Engineer: How does a small protein grip a stretch of strands and loops where greasy side chains need cover and backbone groups need hydrogen-bond partners? That is the problem posed by our target, a bactofilin family protein from Paenibacillus.

The target sequence is: MFKSNKASVQPTNTLIGYGTQVEGKLICETSLRIEGNFRGEIECSRDVVIGESGIAHSSIQAADIVIAGQVHGDMRVSGKLTITPTGRLYGNITSGNLIIHEGATFVGASIMSKDEDSPVISLQVDNNKRQAAAASEQEN

The starting minibinder is: SNLIIEVPKGVQTPEVVQEAFDLYKEYKDQYRQVFVVFEIDDESLIEKYAKLARKHKAINAFVLN

This is the structural model for those sequences.
Amino acid sequence: MFKSNKASVQPTNTLIGYGTQVEGKLICETSLRIEGNFRGEIECSRDVVIGESGIAHSSIQAADIVIAGQVHGDMRVSGKLTITPTGRLYGNITSGNLIIHEGATFVGASIMSKDEDSPVISLQVDNNKRQAAAASEQEN
Amino acid sequence: SNLIIEVPKGVQTPEVVQEAFDLYKEYKDQYRQVFVVFEIDDESLIEKYAKLARKHKAINAFVLN
């Protein structure tokens, strides 16, 4: 009696392994892990992990994203975006929750998460040179 | 909630940069996360400030204009 279909169907996640280079649009309905080099667009309905060896030049849309490697592109995350200490993200984020760990690098045109209001302390040089601004405004 | 300590471009003297990290240390236990954010227009500064932030064990980010 040869059969196996009922036996079990293990969830299959997608791995782009170290040393692999892929270019294109990746649509994934399971979890995705990238340890290799990816370029293009990623649409995943679950979580995406860019491992420490992973490099992605890609927009990424996913439920949750963890960045431990390097990503260049915009992130659209319906849940949580986490940048681990080794992670580097260059691009804009739309996310419900943003967690950046110490040591991580995030570079974008806007850093605000819509998840909650965040107070801002904006530093400046304050050593009595507040002046002159009125007298000689040449240009910025 | 999170706290953002912003260091605008044009004011990034060593004293101001150090003040940013001093404030991080002062407030890091009062907020869910505290970010030291440098506004830069030169990508070469990213590695410089990222190394400095790691030395201070601070969470930092960048706004590139």
């Amino acid at each position: 009696m040869f059969k196996s279909n009922k036996a079990s169907v293990q969830p299959t996640n997608t791995l782009i392994g170290y040393g692999t280079q892929v270019e294109g649009k990746l649509i994934c309905e399971t979890s995705l892990r990238i340890e290799g080099n990816f370029r293009g667009e990623i649409e995943c309905s679950r979580d995406v992990v860019i491992g420490e060896s992973g490099i992605a030049h890609s927009s990424i849309q996913a439920a949750d994203i963890v960045i431990a490697g390097q990503v260049h592109g915009d992130m659209r995350v319906s849940g949580k975006l986490t940048i681990t200490p080794t992670g580097r993200l260059y691009g804009n984020i739309t996310s419900g929750n943003l967690i950046i760990h110490e040591g991580a690098t995030f570079v974008g045109a806007s850093i605000m998460s819509k998840d909650e209001d965040s107070p801002v302390i904006s530093l400046q040089v304050d050593n009595n040179k507040r002046q002159a601004a009125a007298a000689s405004e040449q240009e910025n | 909630s999170n706290l953002i300590i912003e260091v605008p471009k044009g004011v990034q003297t060593p004293e101001v940069v150090q003040e940013a990290f001093d404030l991080y240390k002062e407030y890091k236990d009062q907020y869910r996360q505290v970010f030291v954010v440098f506004e830069i227009d030169d990508e070469s500064l990213i590695e410089k400030y990222a190394k400095l932030a790691r030395k201070h064990k601070a969470i930092n980010a960048f706004v590139l204009n």

Analyst: The binder has 65 residues, so any higher number here belongs to the target. Its first strand pairs with the target backbone from Pro119 to Leu123, and its third with Phe106 and Gly108. Every structure and outcome we discuss comes from computation, with nothing measured. Each mutant is compared with the working design, the best one so far.

Engineer: Binder Ile4 rests on target Val120, Lys57 on Glu102, and Phe62 on Thr105 and Val107. What about histidine in place of Ile4, alanine in place of Lys57 and leucine in place of Phe62?

Analyst: Computed binding goes down, and no reliable complex emerges. Both pairing strands may lose nonpolar contact, though the changes cannot be judged separately.

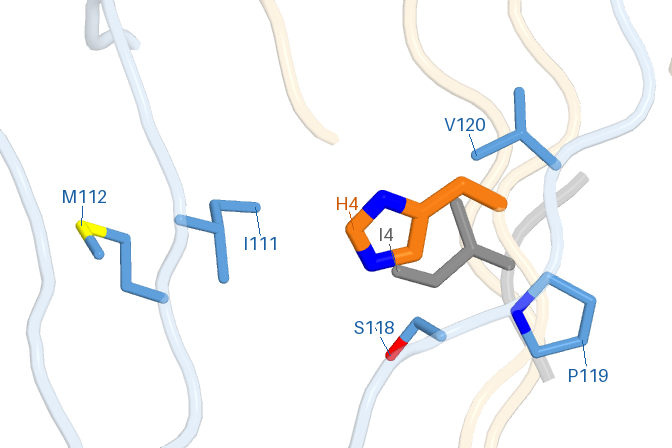
Histidine (orange) in place of Ile4 (gray), with target Met112, Pro119 and Val120 in blue. Each close-up shows one of several predicted models, with close polar atoms joined by dashes; a bond that most other predictions lack is treated as absent in the text.

Engineer: Leu3 lies against target Pro119 and Ile121, and Ile5 against Leu123. Suppose we put tryptophan in place of Leu3 and tyrosine in place of Ile5?

Analyst: That mutant is predicted to bind worse. Its placement is uncertain, but two aromatic rings may crowd this face of the strand.

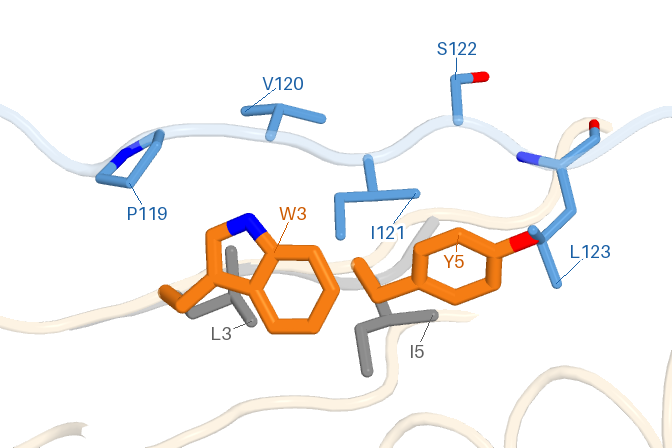
Tryptophan in place of Leu3 and tyrosine in place of Ile5, overlaid on the earlier pose beside target Pro119 to Leu123.

Engineer: And leucine in place of both Ile46, which contacts target Val107, and Ala58, which grazes Glu102 and Gly103?

Analyst: The pair is predicted to impair binding. With no dependable structure, the contacts offer no explanation.

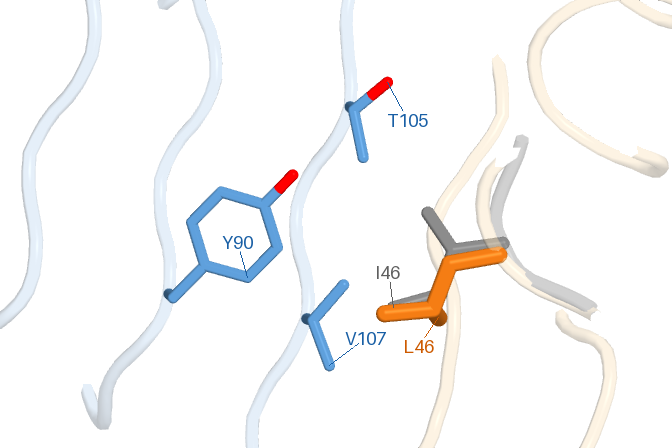
Leucine in place of Ile46, overlaid on the earlier pose near target Tyr90, Thr105 and Val107.

Engineer: Take serine in place of Leu3, glutamate in place of Ala20 and glycine in place of Ala61. The leucine meets target Pro119 and Ile121, Ala20 brushes Leu123, and Ala61 sits on Phe106.

Analyst: These are predicted to destabilize the complex, leaving its arrangement unclear. Trimming nonpolar side chains and adding charge near a leucine probably suits this greasy surface poorly.

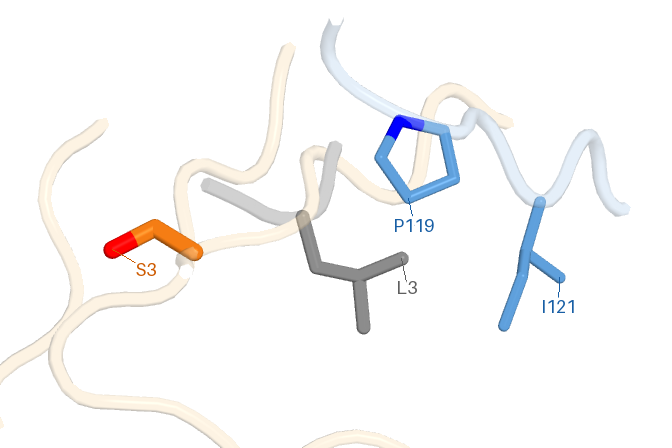
Serine in place of Leu3, overlaid on the earlier pose near target Pro119 and Ile121.

Engineer: Gln33 touches target Ile99 and hydrogen-bonds to the Ile100 backbone, while Ala61 and Phe62 lie along Thr105 to Gly108. What of glutamate in place of Gln33, serine in place of Ala61 and tryptophan in place of Phe62?

Analyst: Computed binding drops, with no trustworthy placement. One possible cost is that glutamate cannot donate hydrogen bonds as glutamine does.

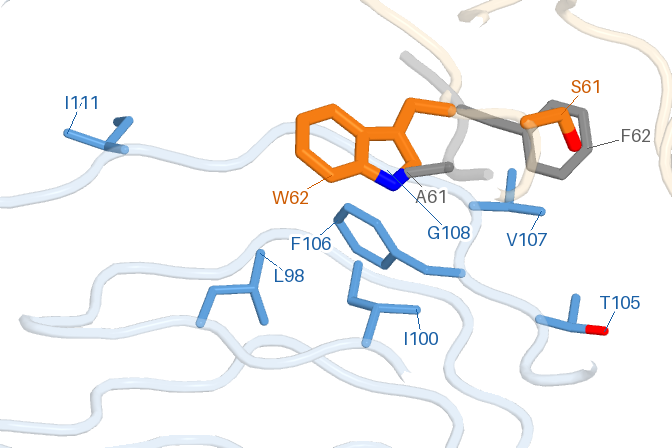
Tryptophan in place of Phe62 and serine in place of Ala61, near target Thr105 to Gly108.

Engineer: How about histidine in place of Val7, which skims target Leu123, and phenylalanine in place of Leu64, which touches Val107 and pairs with the Gly108 backbone?

Analyst: This is predicted to bind worse, so the start remains the working design. The geometry is unresolved, though either ring might be too bulky.

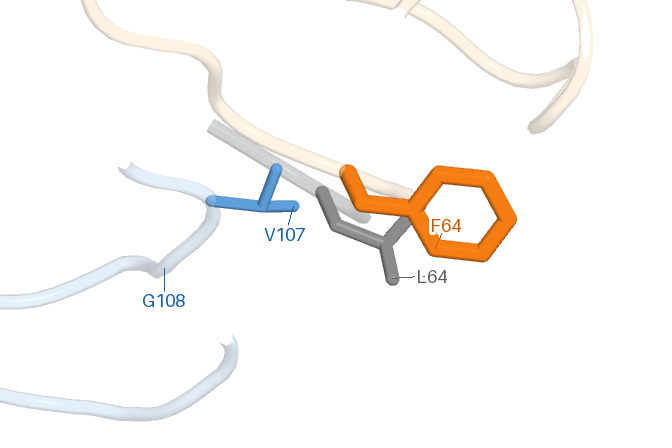
Phenylalanine in place of Leu64, near target Val107 and Gly108.

Engineer: Consider methionine in place of Ile4, valine in place of Ala61 and proline in place of Leu64. The old side chains meet target Val120, Phe106 and Val107, respectively.

Analyst: Together they are predicted to improve binding, and all enter the working design. Met4 keeps its contacts and reaches target Met112, Val61 stays on Phe106, and Pro64 rests on Val107 and Gly108 without the old backbone hydrogen bond. Elsewhere, Glu6 gains target Val120 and Gln33 bonds to the Leu98 backbone, while Arg32 loses its salt bridge to Asp115 and Val37 leaves Ile111. Methionine's flexible reach may help, but no change is isolated.

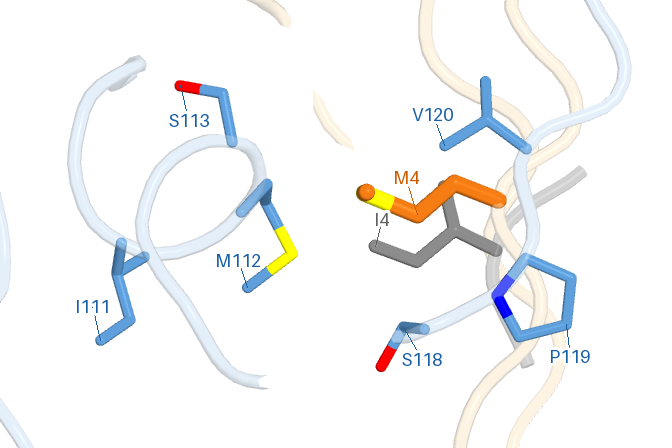
Methionine in place of Ile4, near target Ile111, Met112 and Val120.

Engineer: Glu6 now touches target Val120 and Ser122, and both Ile46 and Pro64 touch Val107. What happens with isoleucine in place of Glu6, valine in place of Ile46 and glutamine in place of Pro64?

Analyst: Computed binding goes down sharply. No convincing complex forms, perhaps because a shorter side chain and a polar one cover Val107 less well.

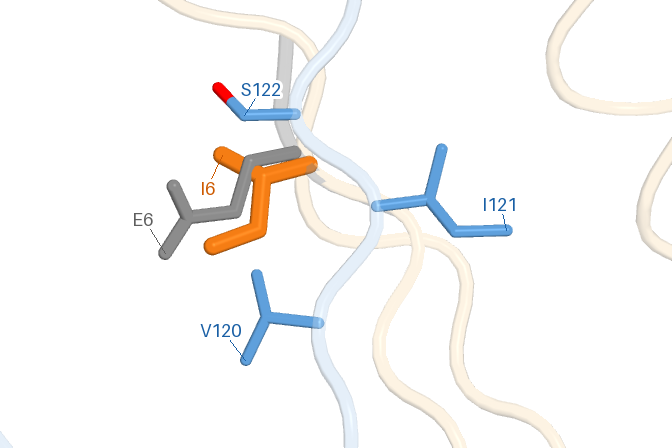
Isoleucine in place of Glu6, near target Val120, Ile121 and Ser122.

Engineer: What about arginine in place of Glu6, beside the same Val120 and Ser122, plus glutamine in place of Asn65, which has no lasting target contact?

Analyst: This is predicted to stabilize the complex, and both changes carry forward. Arg6 keeps the backbone pairing, hydrogen-bonds to target Ser122 and reaches Met112, while Met4 and Val61 pick up Ile111. Gln65 stays clear, so arginine's long stem and hydrogen-donating tip are the likelier cause.

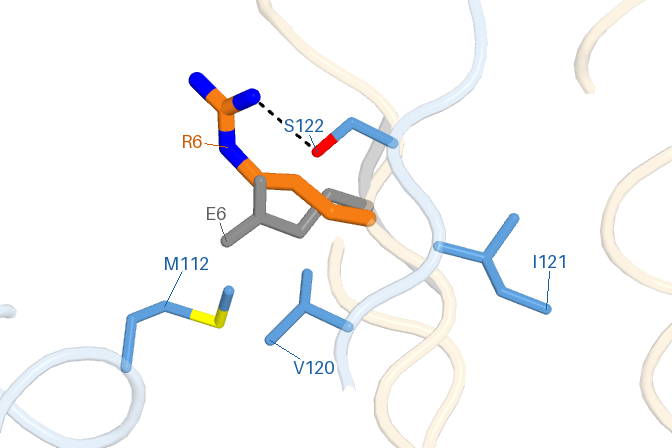
Arginine in place of Glu6, near target Met112, Val120 and Ser122.

Engineer: Now take alanine in place of Lys9, glutamine in place of Glu19 and serine in place of Ala50. Only Glu19 consistently touches the target, at Leu123.

Analyst: Computed binding goes up, making this the working design. Gln19 still lies on Leu123, Ser50 grazes Thr105, and Ala9 stays clear. Removing charge beside a leucine may help, though the contacts change too little to say.

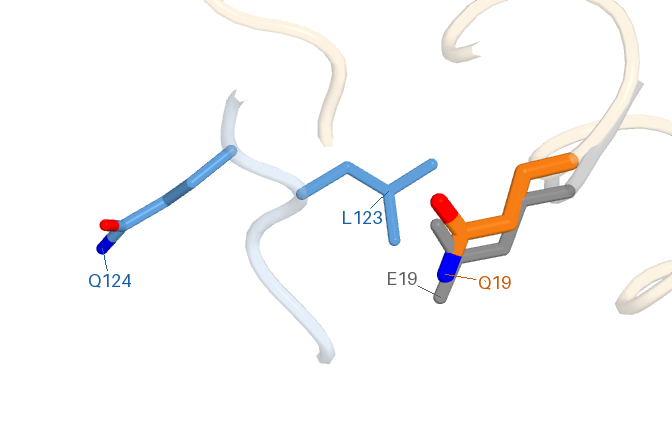
Glutamine in place of Glu19, near target Leu123 and Gln124.

Engineer: Val11 rests on target Gln124 and Val125, Lys25 has no regular contact, and Asn60 brushes Ala104. What of leucine in place of Val11, arginine in place of Lys25 and proline in place of Asn60?

Analyst: That mutant is predicted to bind far worse, although Arg32 regains its salt bridge to target Asp115. Leu11 retains only Val125, and neither Arg25 nor Pro60 holds the target. Proline, lacking a backbone NH, may disturb the third strand here.

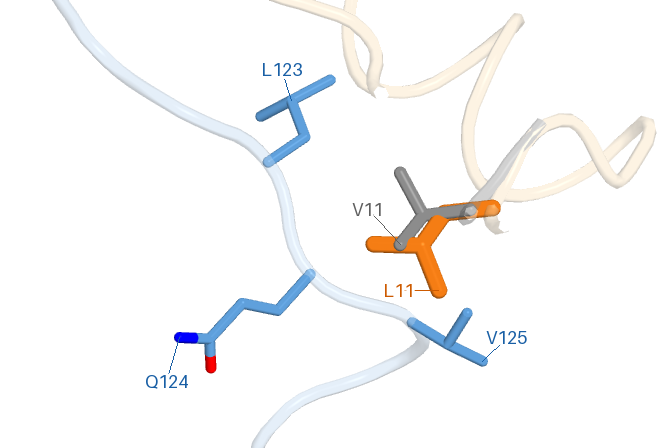
Leucine in place of Val11, near target Leu123, Gln124 and Val125.

Engineer: And just leucine in place of Val11 and proline in place of Asn60, starting from those same contacts?

Analyst: Computed binding again falls steeply, so the loss does not require Arg25. Leu11 only skims the target and Pro60 is off it. Gln33 loses its bond to Leu98, though Phe35 gains contact there and Pro8 meets Leu123. Either a poorer loop fit or a distorted strand could be responsible.

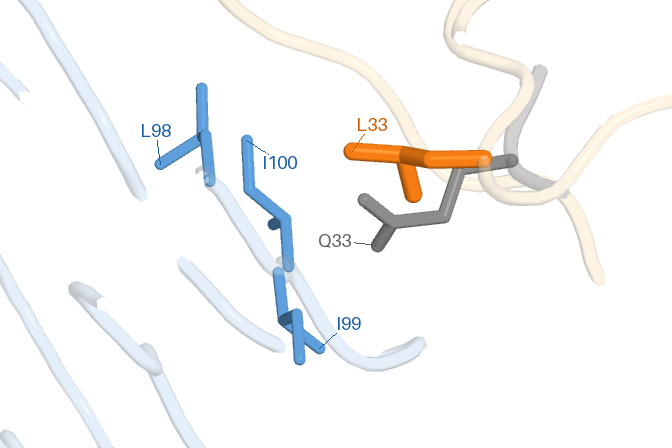
Leucine in place of Gln33, near target Leu98, Ile99 and Ile100.

Engineer: That pair comes later in the series than another mutant, so take that one before returning to it: glycine in place of Ala20, leucine in place of Gln33 and histidine in place of Lys57. Ala20 grazes target Leu123, Gln33 bonds to the Leu98 and Ile100 backbones, and Lys57 touches Glu102.

Analyst: These are predicted to impair binding severely. Gly20 still grazes Leu123 and His57 adds a hydrogen bond to Glu102, but Leu33 merely leans on Leu98. Losing glutamine's hold on the backbone is a plausible cause.

Engineer: So where does the pair of leucine in place of Val11 and proline in place of Asn60 leave us?

Analyst: With the same working design, which keeps Val11 and Asn60 as well as Gln33.

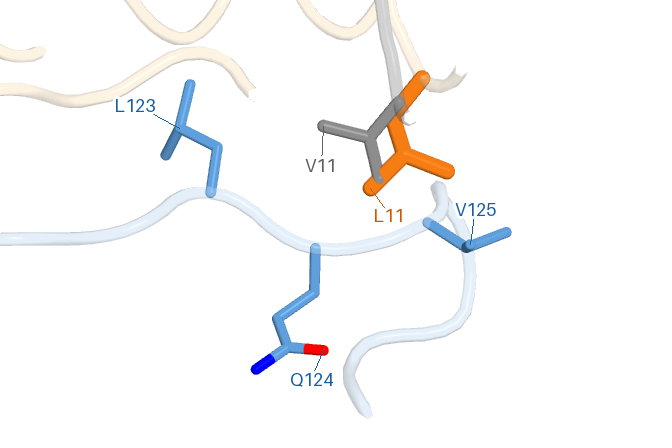
Leucine in place of Val11, beside target Leu123 to Val125.

Engineer: Suppose arginine goes in place of both Asn2, which brushes target Leu98, Ser118 and Pro119, and Tyr31, which sits on Pro119?

Analyst: That is predicted to destabilize the complex greatly. Arg2 makes only glancing contacts, Arg31 leaves Pro119, and Arg32 and Gln33 lose their hydrogen bonds to Asn97 and Ile100. The tyrosine ring may hold that segment in position.

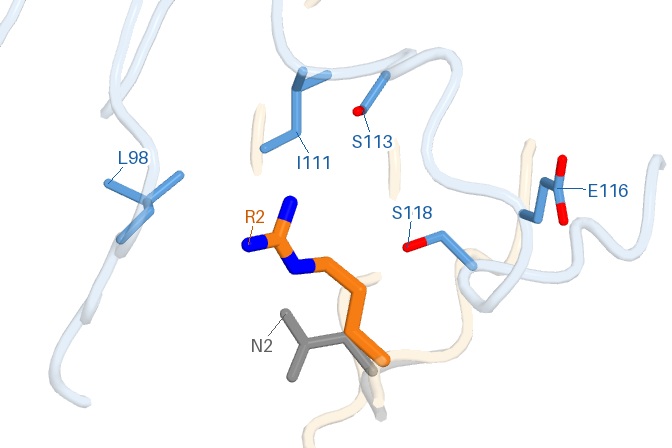
Arginine in place of Asn2, near target Leu98, Ile111 and Ser118.

Engineer: Gln19 touches target Leu123, Ile59 spans Ile100 to Glu102, and Val63 skims Gly108, Ala109 and Ile111. How about methionine in place of Gln19, and leucine in place of both Ile59 and Val63?

Analyst: Computed binding goes far down. Met19 keeps Leu123 and Leu63 remains peripheral, but Leu59 retains only Ile100, suggesting that isoleucine's branching fits better there.

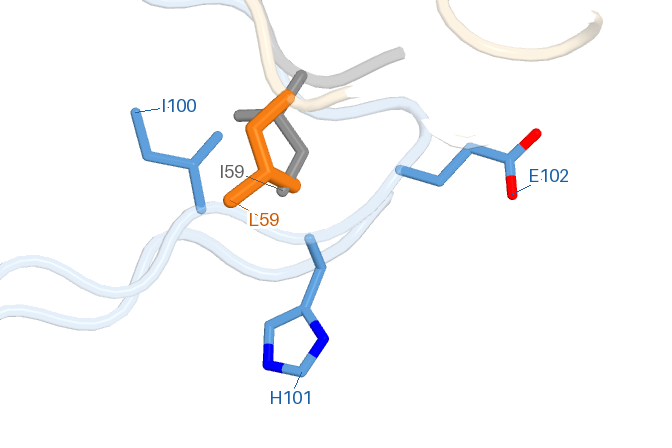
Leucine in place of Ile59, near target Ile100, His101 and Glu102.

Engineer: And tyrosine in place of Met4, which meets target Ile111, Met112 and Val120, with arginine in place of Ala58, which grazes Glu102?

Analyst: This is predicted to bind much worse, with no reliable placement. A rigid ring may not fit where methionine can bend.

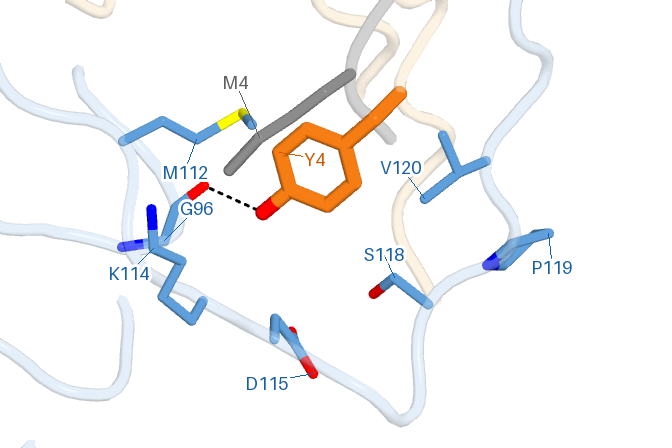
Tyrosine in place of Met4, near target Met112, Pro119 and Val120.

Engineer: Consider tyrosine in place of both Leu3 and Ile59, and tryptophan in place of Asn60. Leu3 covers target Pro119 and Ile121, Ile59 covers Ile100 to Glu102, and Asn60 brushes Ala104.

Analyst: They are predicted to impair binding heavily. The structure is uncertain, so crowding by the large rings is only an inference.

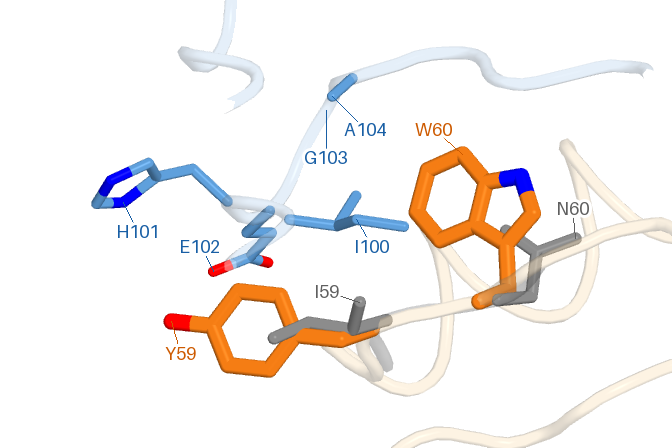
Tyrosine in place of Ile59 and tryptophan in place of Asn60, near target Ile100 to Ala104.

Engineer: What about asparagine in place of Leu3, glutamine in place of Arg6 and leucine in place of Val63? Leu3 lies on target Pro119 and Ile121, Arg6 bonds to Ser122, and Val63 lightly touches the region around Ala109.

Analyst: Computed binding plunges, and the binder finds no dependable position. Losing a nonpolar side chain and arginine's reach may loosen the first strand.

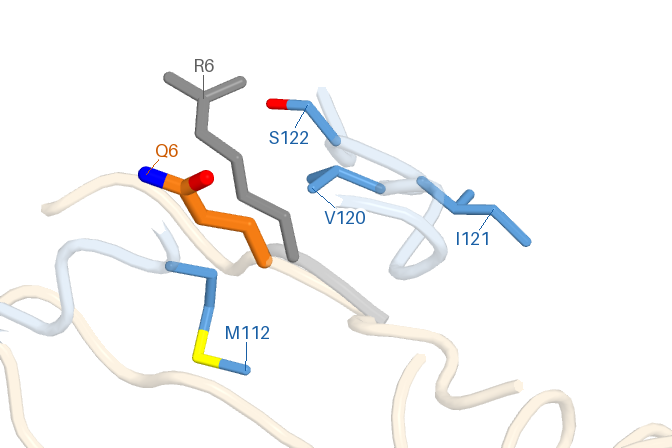
Glutamine in place of Arg6, near target Met112, Val120 and Ser122.

Engineer: Which design comes out best overall?

Analyst: The one carrying Met4, Arg6, Ala9, Gln19, Ser50, Val61, Pro64 and Gln65. It is predicted to bind far better than the start, with a confidently modelled interface.

Its sequence is: SNLMIRVPAGVQTPEVVQQAFDLYKEYKDQYRQVFVVFEIDDESLIEKYSKLARKHKAINVFVPQ

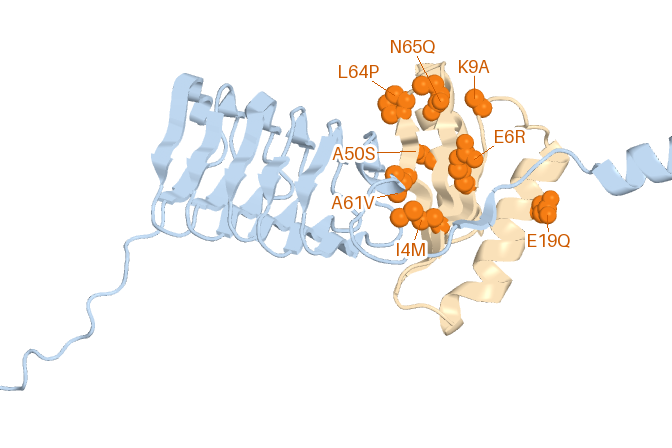
The whole final complex, with the target pale blue, the binder pale orange and side chains that differ from the start as orange spheres.

Engineer: So what does this target want from a binder?

Analyst: The predictions favor two strands paired with its backbone and lined mostly with nonpolar side chains. On the first, that means Leu3 against target Pro119 and Ile121, flexible Met4 against Ile111, Met112 and Val120, Ile5 against Leu123, and a long donor, Arg6, at Ser122. On the third, Ile59 covers target Ile100 to Glu102, Val61 meets Phe106 and Ile111, and Phe62 and Pro64 share Val107. Between those strands, they favor Tyr31's ring on target Pro119 and Gln33's amide bonded to the backbone.

Because the changes come in groups, advice on any single position is tentative. Still, the predictions disfavor mutants with aromatic rings at binder positions 3, 4, 5 or 59, small polar residues at 3, proline at 60, or no amide at 33.